Scientist: The target is a YlbF family regulator from Campylobacterales: MNTVEMAYECACFKKSEYEAKKAFDNQQDAYNYANVLAELMNEEFCSTHQFVSQKTEDDNFIIGVFDNPNAGSCGTGSSDSSCDSGSCGC

The starting antibody Fv is: VH: EVQLVQSGAEVKKPGESLKISCKGSGYDFLSYWIGWVRQMPGKGLEWMGIIDPFSGFTRYSPSFQGQVTISADKSITTAYLQWSSLKASDTAMYYCARFDLLLKPPNYDLWGQGTLVTVSS VL: DIVMTQTPLSSPVTLGQPASISCRSSQSLLFENGRTYLSWLQQRPGQPPRLLIYEVSNRASGVPDRFSGSGAGTDFTLKISRVEAEDVGVYYCMQDLQMPFTFGGGTKVEIK

Colleague: All structures and outcomes here are computed predictions, untested by experiment.

Scientist: Numbering each chain sequentially, with H: for heavy, L: for light and no prefix for the target, is binding worse or better with H:Trp33→Gln, H:Ser55→Ile and L:Asn33→Leu?

Colleague: Far worse, by prediction. Originally H:Trp33 rests against Val52, Gln54 and Phe66, H:Ser55 against Tyr31, and L:Asn33 against Tyr8. The variant cannot be placed reliably, so its contacts are unknown and no single replacement can be blamed. The starting design remains the current lead.

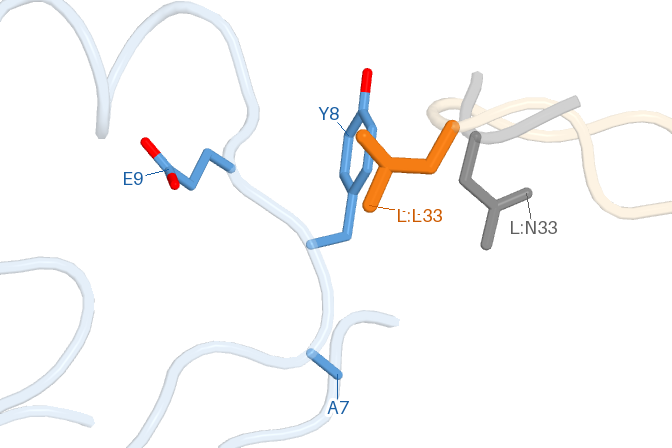
L:Asn33→Leu overlaid on the earlier pose, with the old side chain gray, the new one orange, and target Ala7, Tyr8 and Glu9 blue. These views use one predicted model apiece and draw its polar contacts as dashes; some don't hold up in repeat predictions, and the text doesn't count them.

Scientist: Is H:Leu101→Tyr a neutral change for binding?

Colleague: Yes, it is predicted neutral, so the lead stays. Tyrosine keeps the Phe66 contact but loses the packing and backbone hydrogen bond with Gln54. Neighboring H:Leu102 now reaches both, which may offset this and other lost packing.

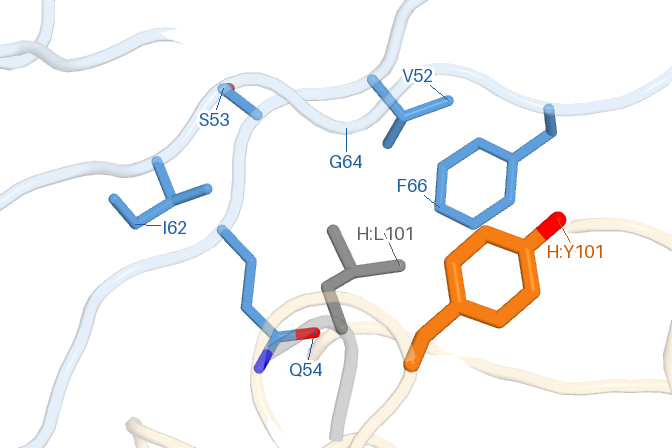
H:Leu101→Tyr near target Gln54 and Phe66.

Scientist: Can I order L:Glu32→Asp without worrying about losing binding?

Colleague: Yes, binding is expected to hold steady, though the lead keeps glutamate. The shorter acid still lies against Tyr8 and hydrogen-bonds to His49, so either length seems to fit.

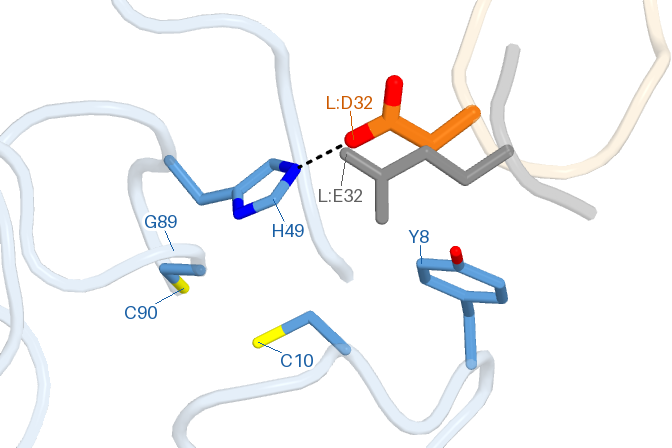
L:Glu32→Asp near target Tyr8 and His49.

Scientist: Verdict on H:Phe57→Ile with L:Phe31→Ser?

Colleague: Neutral in the prediction, and neither is kept. H:Ile57 lets go of Val52, while L:Ser31 only grazes Tyr8, where the ring also covers His49, Val65 and Asp67. New hydrogen bonds, from L:Glu32 to the Ala11 backbone and between the L:Leu97 and Asp67 backbones, may compensate.

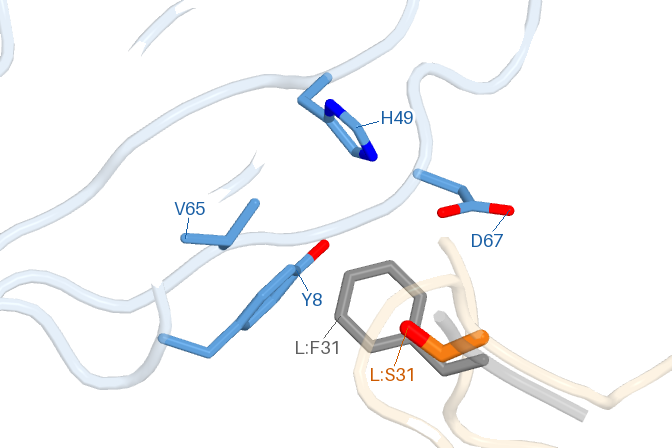
L:Phe31→Ser among target Tyr8, His49, Val65 and Asp67.

Scientist: Do H:Asp52→Phe, H:Leu101→Asn and L:Gln98→Met hurt binding?

Colleague: Yes, predicted binding suffers badly, and the variant is dropped. In the lead, H:Asp52 brushes Ser53 and Gln54, H:Leu101 engages Gln54 and Phe66, and L:Gln98 meets Asp67 and Pro69. Crowding or lost hydrophobic packing could matter, but without a dependable structure the cause stays open.

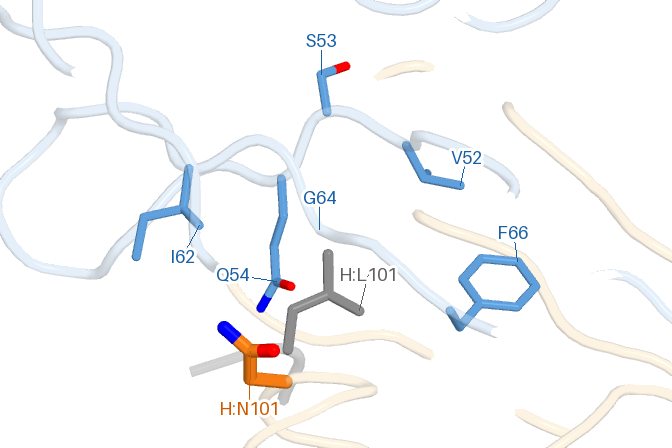
H:Leu101→Asn near target Gln54 and Phe66.

Scientist: Is binding worse or better with H:Phe57→Tyr and L:Leu97→Phe?

Colleague: Neither; modelled binding is unchanged, as is the lead. The new rings keep the old partners, Val52 and Asp67 respectively. L:Gln98 gains a hydrogen bond to Asp67, while L:Met99 slips off Phe66.

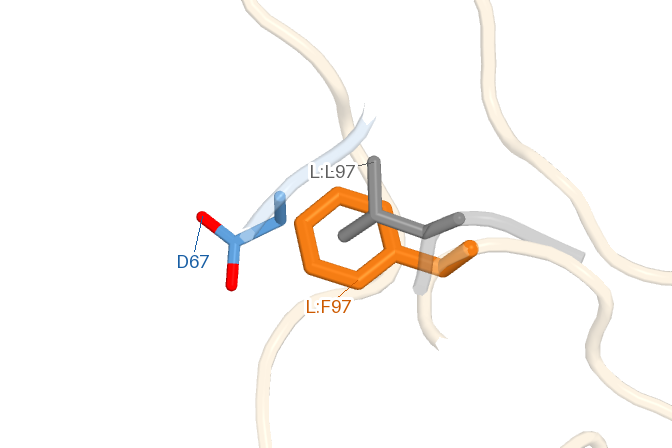
L:Leu97→Phe beside target Asp67.

Scientist: Is L:Phe31→His a neutral change?

Colleague: Yes, as computed, so phenylalanine stays. Histidine retains Tyr8 and trades the remaining packing for a hydrogen bond to the Val65 backbone. That bond may help balance the losses, which include H:Leu101's hold on Gln54.

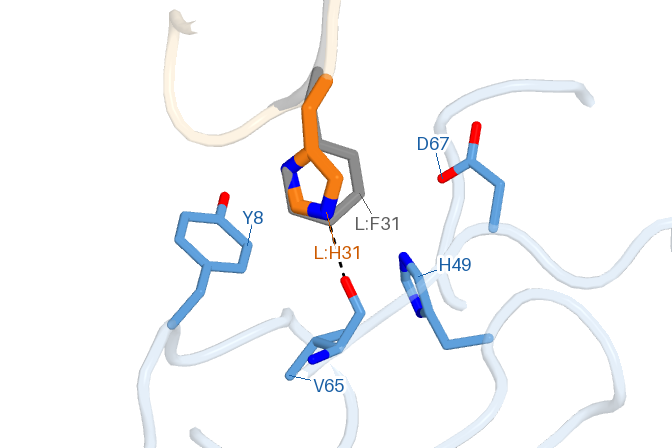
L:Phe31→His near target Tyr8 and Val65.

Scientist: Can I order H:Phe57→Leu, H:Arg59→Ser and H:Leu102→Met without losing binding?

Colleague: Yes, predicted binding holds, though none is carried forward. H:Leu57 only skims Val52, and H:Ser59 loses a faint Gln50 contact. H:Met102 keeps Ile62 but exchanges Thr56 for Ala7, while H:Leu103 picks up Thr56 and Ile62, suggesting that these hydrophobic neighbors can share the surface.

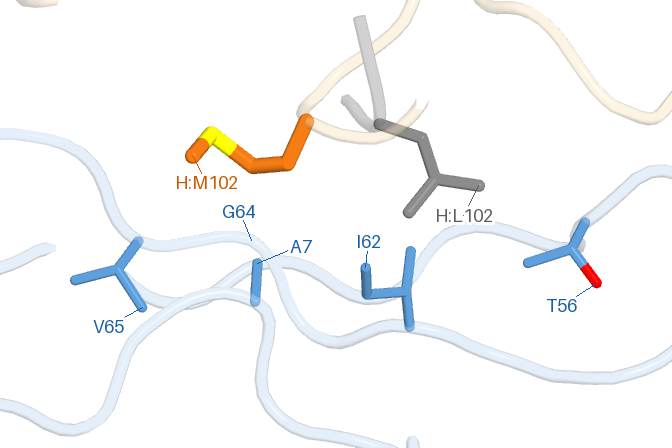
H:Leu102→Met near target Ala7, Thr56 and Ile62.

Scientist: Verdict on H:Ser31→Ala, H:Phe54→Tyr and L:Met99→Ile?

Colleague: Predicted neutral, leaving the lead in place. Lacking a hydroxyl, H:Ala31 loses hydrogen bonds to Lys55, Thr56 and Glu57, but keeps its packing and its backbone bond to Gln54. H:Tyr54 still meets Tyr31, Lys55 and Phe61, and L:Ile99 leaves Phe66 and just brushes Pro69. The contacts don't explain why these losses cost so little.

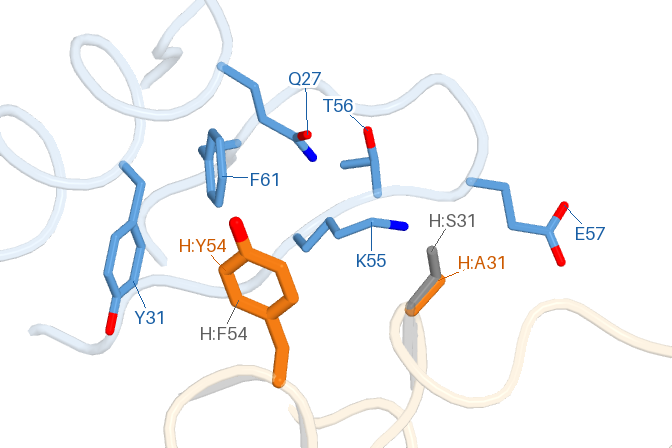
H:Ser31→Ala and H:Phe54→Tyr near target Tyr31, Lys55, Thr56 and Glu57.

Scientist: Do H:Asp52→Asn, H:Ser55→Asn and L:Leu97→Ile hurt binding?

Colleague: No, they are predicted to help, and this variant becomes the current lead. H:Asn52 turns a glancing contact into a hydrogen bond with the Ser53 backbone. H:Asn55 stays against Tyr31 and adds bonds to Asn35 and Ser53, bridging a target helix and strand. L:Ile97 sits more loosely at Asp67. Amides both donate and accept hydrogen bonds, which plausibly suits this polar patch, though the three replacements aren't separated here.

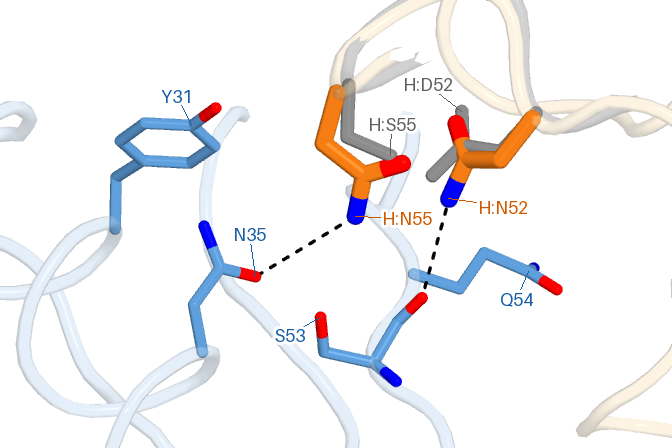
H:Ser55→Asn and H:Asp52→Asn near target Tyr31, Asn35 and Ser53.

Scientist: Is binding worse or better with H:Arg59→Glu and L:Phe31→Leu?

Colleague: Neither, by prediction, so both are left out. H:Glu59 loses the Gln50 hydrogen bond that arginine makes in this lead, L:Leu31 retains only Tyr8, and H:Asn55 loses its Asn35 bond. No new contact accounts for the tolerance.

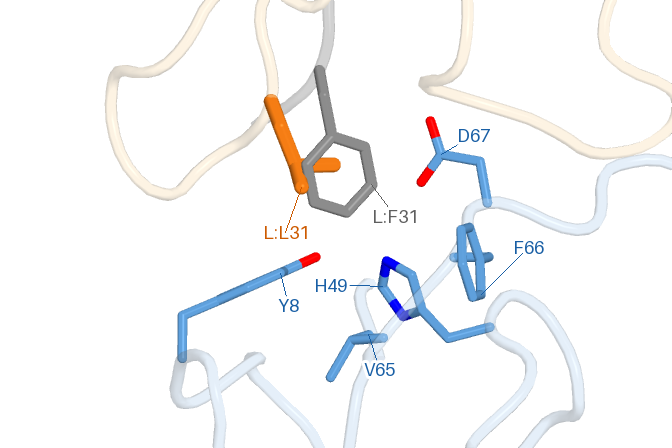
L:Phe31→Leu among target Tyr8, His49, Val65 and Asp67.

Scientist: Is H:Trp33→Phe neutral as far as binding goes?

Colleague: Yes, it is modelled as neutral, and tryptophan stays. Phenylalanine cannot make the indole's hydrogen bond to Gln54, but still covers Val52 and Gln54. The packing seems to matter more than that bond.

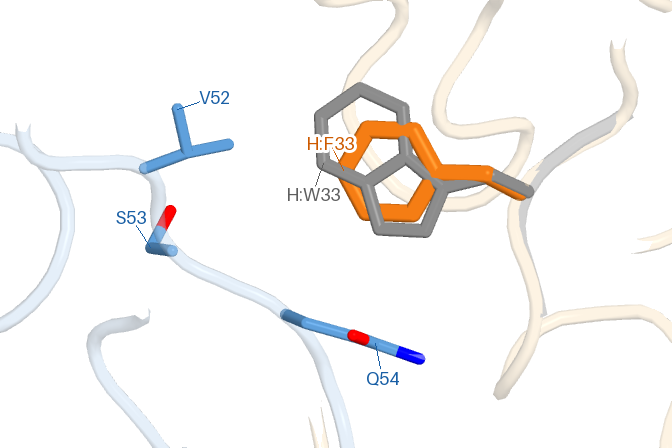
H:Trp33→Phe beside target Val52, Ser53 and Gln54.

Scientist: Can I order H:Pro106→Arg with L:Met99→Phe without risking binding?

Colleague: Yes, binding is expected to improve, and both join the lead. Beforehand, H:Pro106 has no lasting contact and L:Met99 only grazes Pro69. Now both positions press against Phe66. An aromatic ring and arginine's long, flat-tipped side chain are each plausible partners for phenylalanine, but their separate contributions are unknown.

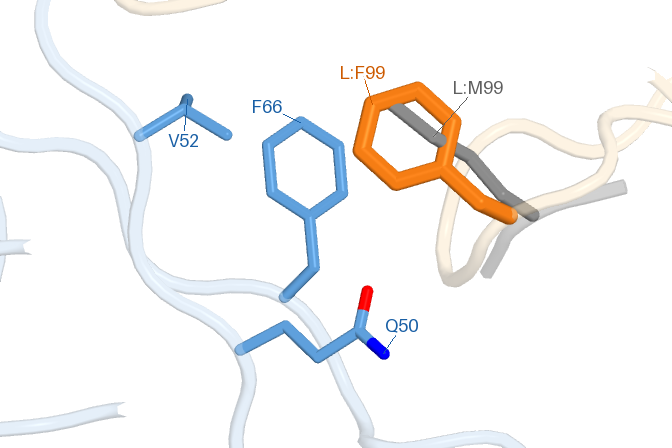
L:Met99→Phe near target Gln50, Val52 and Phe66.

Scientist: Verdict on H:Arg59→Ser alone?

Colleague: Beneficial in the prediction, so it is carried forward. Arginine only brushes Gln50 here and serine has no stable partner, so contacts don't explain the gain. The same replacement appears in an earlier neutral combination, so its effect may depend on context.

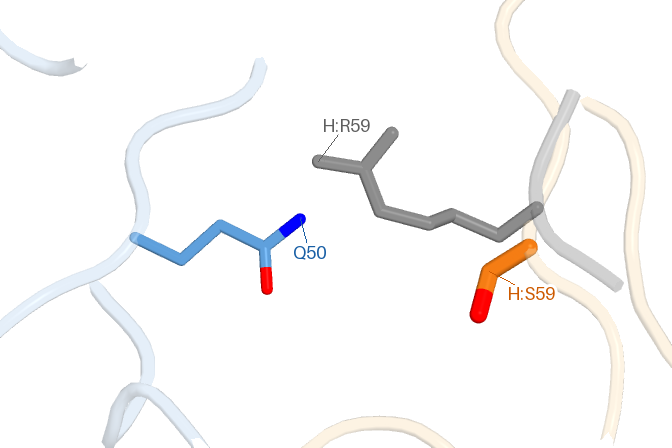
H:Arg59→Ser near target Gln50.

Scientist: Does H:Asn55→Leu hurt binding?

Colleague: Yes, it hurts predicted binding, and asparagine stays. Leucine lies against Tyr31 and Ser53, but its side chain cannot hydrogen-bond to Asn35 or Ser53. Since the two residues are similar in size, this single replacement points to the value of the polar amide.

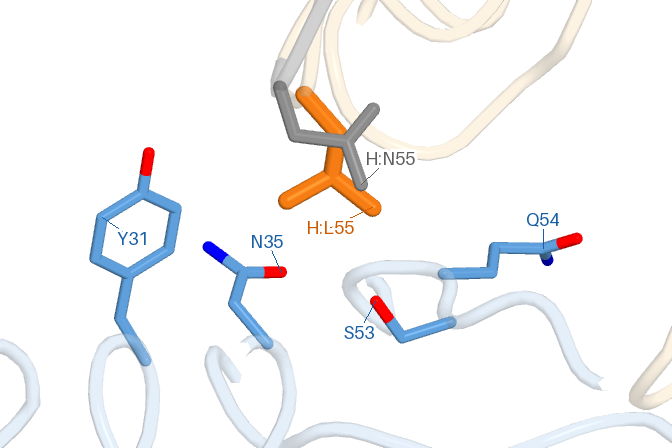
H:Asn55→Leu near target Tyr31, Asn35 and Ser53.

Scientist: Is binding worse or better with H:Asn55→Ser, H:Asp100→Thr and L:Ile97→Leu?

Colleague: Worse, as computed, so the lead stands. Each position gives up hydrogen bonding: H:Ser55 with Asn35 and Ser53, H:Thr100 with Gln54, and L:Leu97 with the Asp67 backbone, which isoleucine's backbone reaches in this lead. L:Glu32 also comes close to the similarly charged Asp67. Any of these could contribute.

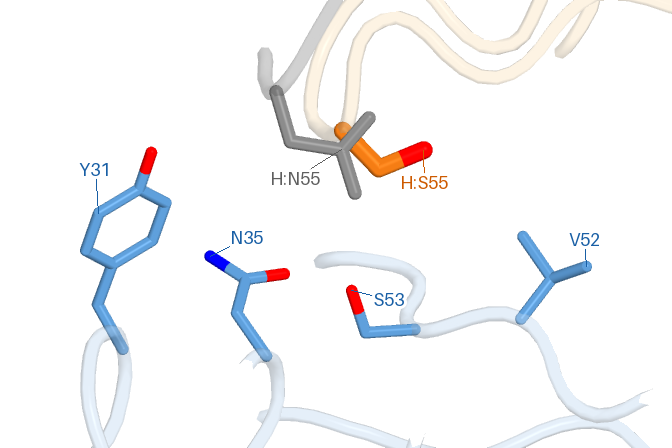
H:Asn55→Ser near target Tyr31, Asn35, Val52 and Ser53.

Scientist: Is H:Phe54→Leu a neutral change?

Colleague: No, it is predicted to be beneficial and enters the lead. Leucine gives up Phe61 but stays against Tyr31 and Lys55, and its backbone gains a hydrogen bond to Tyr31. The smaller side chain may let the loop settle into position for that bond.

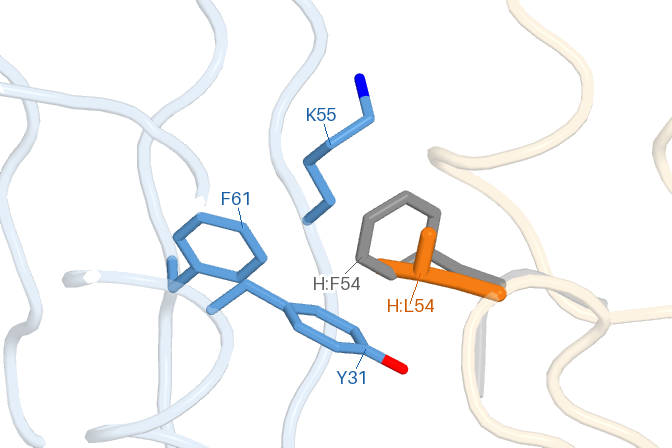
H:Phe54→Leu among target Tyr31, Lys55 and Phe61.

Scientist: Can I order H:Ser31→Leu, H:Trp33→Asn and H:Leu54→Ile without losing binding?

Colleague: No, predicted binding drops sharply, and none is kept. H:Leu31 loses serine's hydrogen bonds to Lys55 and Thr56. H:Asn33 still bonds to Gln54 but lacks the ring's packing there and at Val52, and H:Ile54 loses the backbone bond to Tyr31. The H:Asp28 salt bridge to Lys55 and the H:Tyr32 bond to Glu57 also disappear. Losing the ring is a plausible factor, given the earlier glutamine and phenylalanine variants, but it is never tested alone.

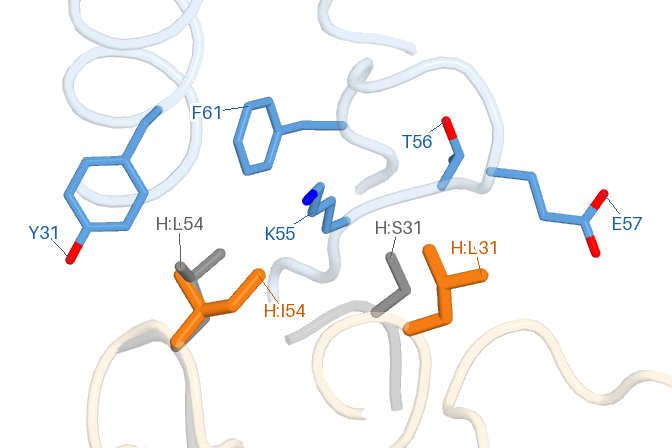
H:Ser31→Leu and H:Leu54→Ile near target Tyr31, Lys55, Thr56 and Glu57.

Scientist: Which design is best overall?

Colleague: The current lead, with this sequence: VH: EVQLVQSGAEVKKPGESLKISCKGSGYDFLSYWIGWVRQMPGKGLEWMGIINPLNGFTSYSPSFQGQVTISADKSITTAYLQWSSLKASDTAMYYCARFDLLLKPRNYDLWGQGTLVTVSS VL: DIVMTQTPLSSPVTLGQPASISCRSSQSLLFENGRTYLSWLQQRPGQPPRLLIYEVSNRASGVPDRFSGSGAGTDFTLKISRVEAEDVGVYYCMQDIQFPFTFGGGTKVEIK

It carries H:Asp52→Asn, H:Phe54→Leu, H:Ser55→Asn, H:Arg59→Ser, H:Pro106→Arg, L:Leu97→Ile and L:Met99→Phe. It is predicted to be far better than the start, with a confidently modelled interface.

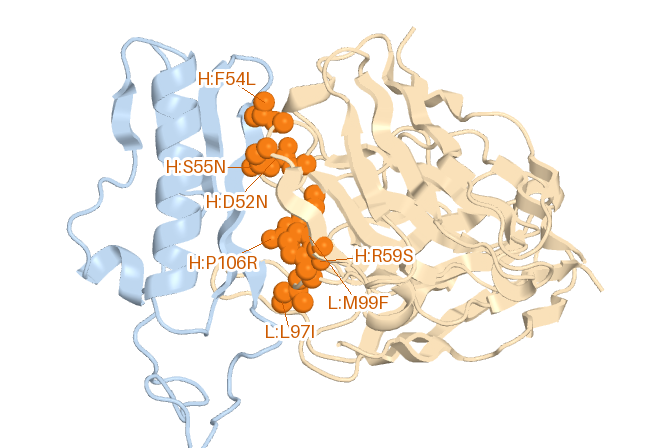
The final complex, with the target pale blue, the binder pale orange, and side chains that differ from the start as orange spheres.

Scientist: What does this target want from a binder?

Colleague: The predictions favor hydrogen bonds along Ser53 to Glu57 and the nearby helix. That means asparagine at H:55, accompanied by H:Asn52, and leucine at H:54 against Tyr31. Gln54 is held by H:Asp100, the backbones of H:Ser31 and H:Leu101, and an aromatic residue at H:33, while H:Asp28 pairs with Lys55.

They also favor surrounding Phe66 with H:Leu101, H:Leu102, H:Arg106, L:Phe99 and L:Phe101, and having a small serine at H:59. L:Ile97 and L:Gln98 cover Asp67. Positions H:57 and L:31 accept varied side chains, and L:32 takes either acid.

The clearest thing to avoid is losing the amide at H:55. The predictions also caution against a smaller polar residue at H:33, and against combining a bulky H:52 with a polar H:101, though those warnings rest on variants with several replacements.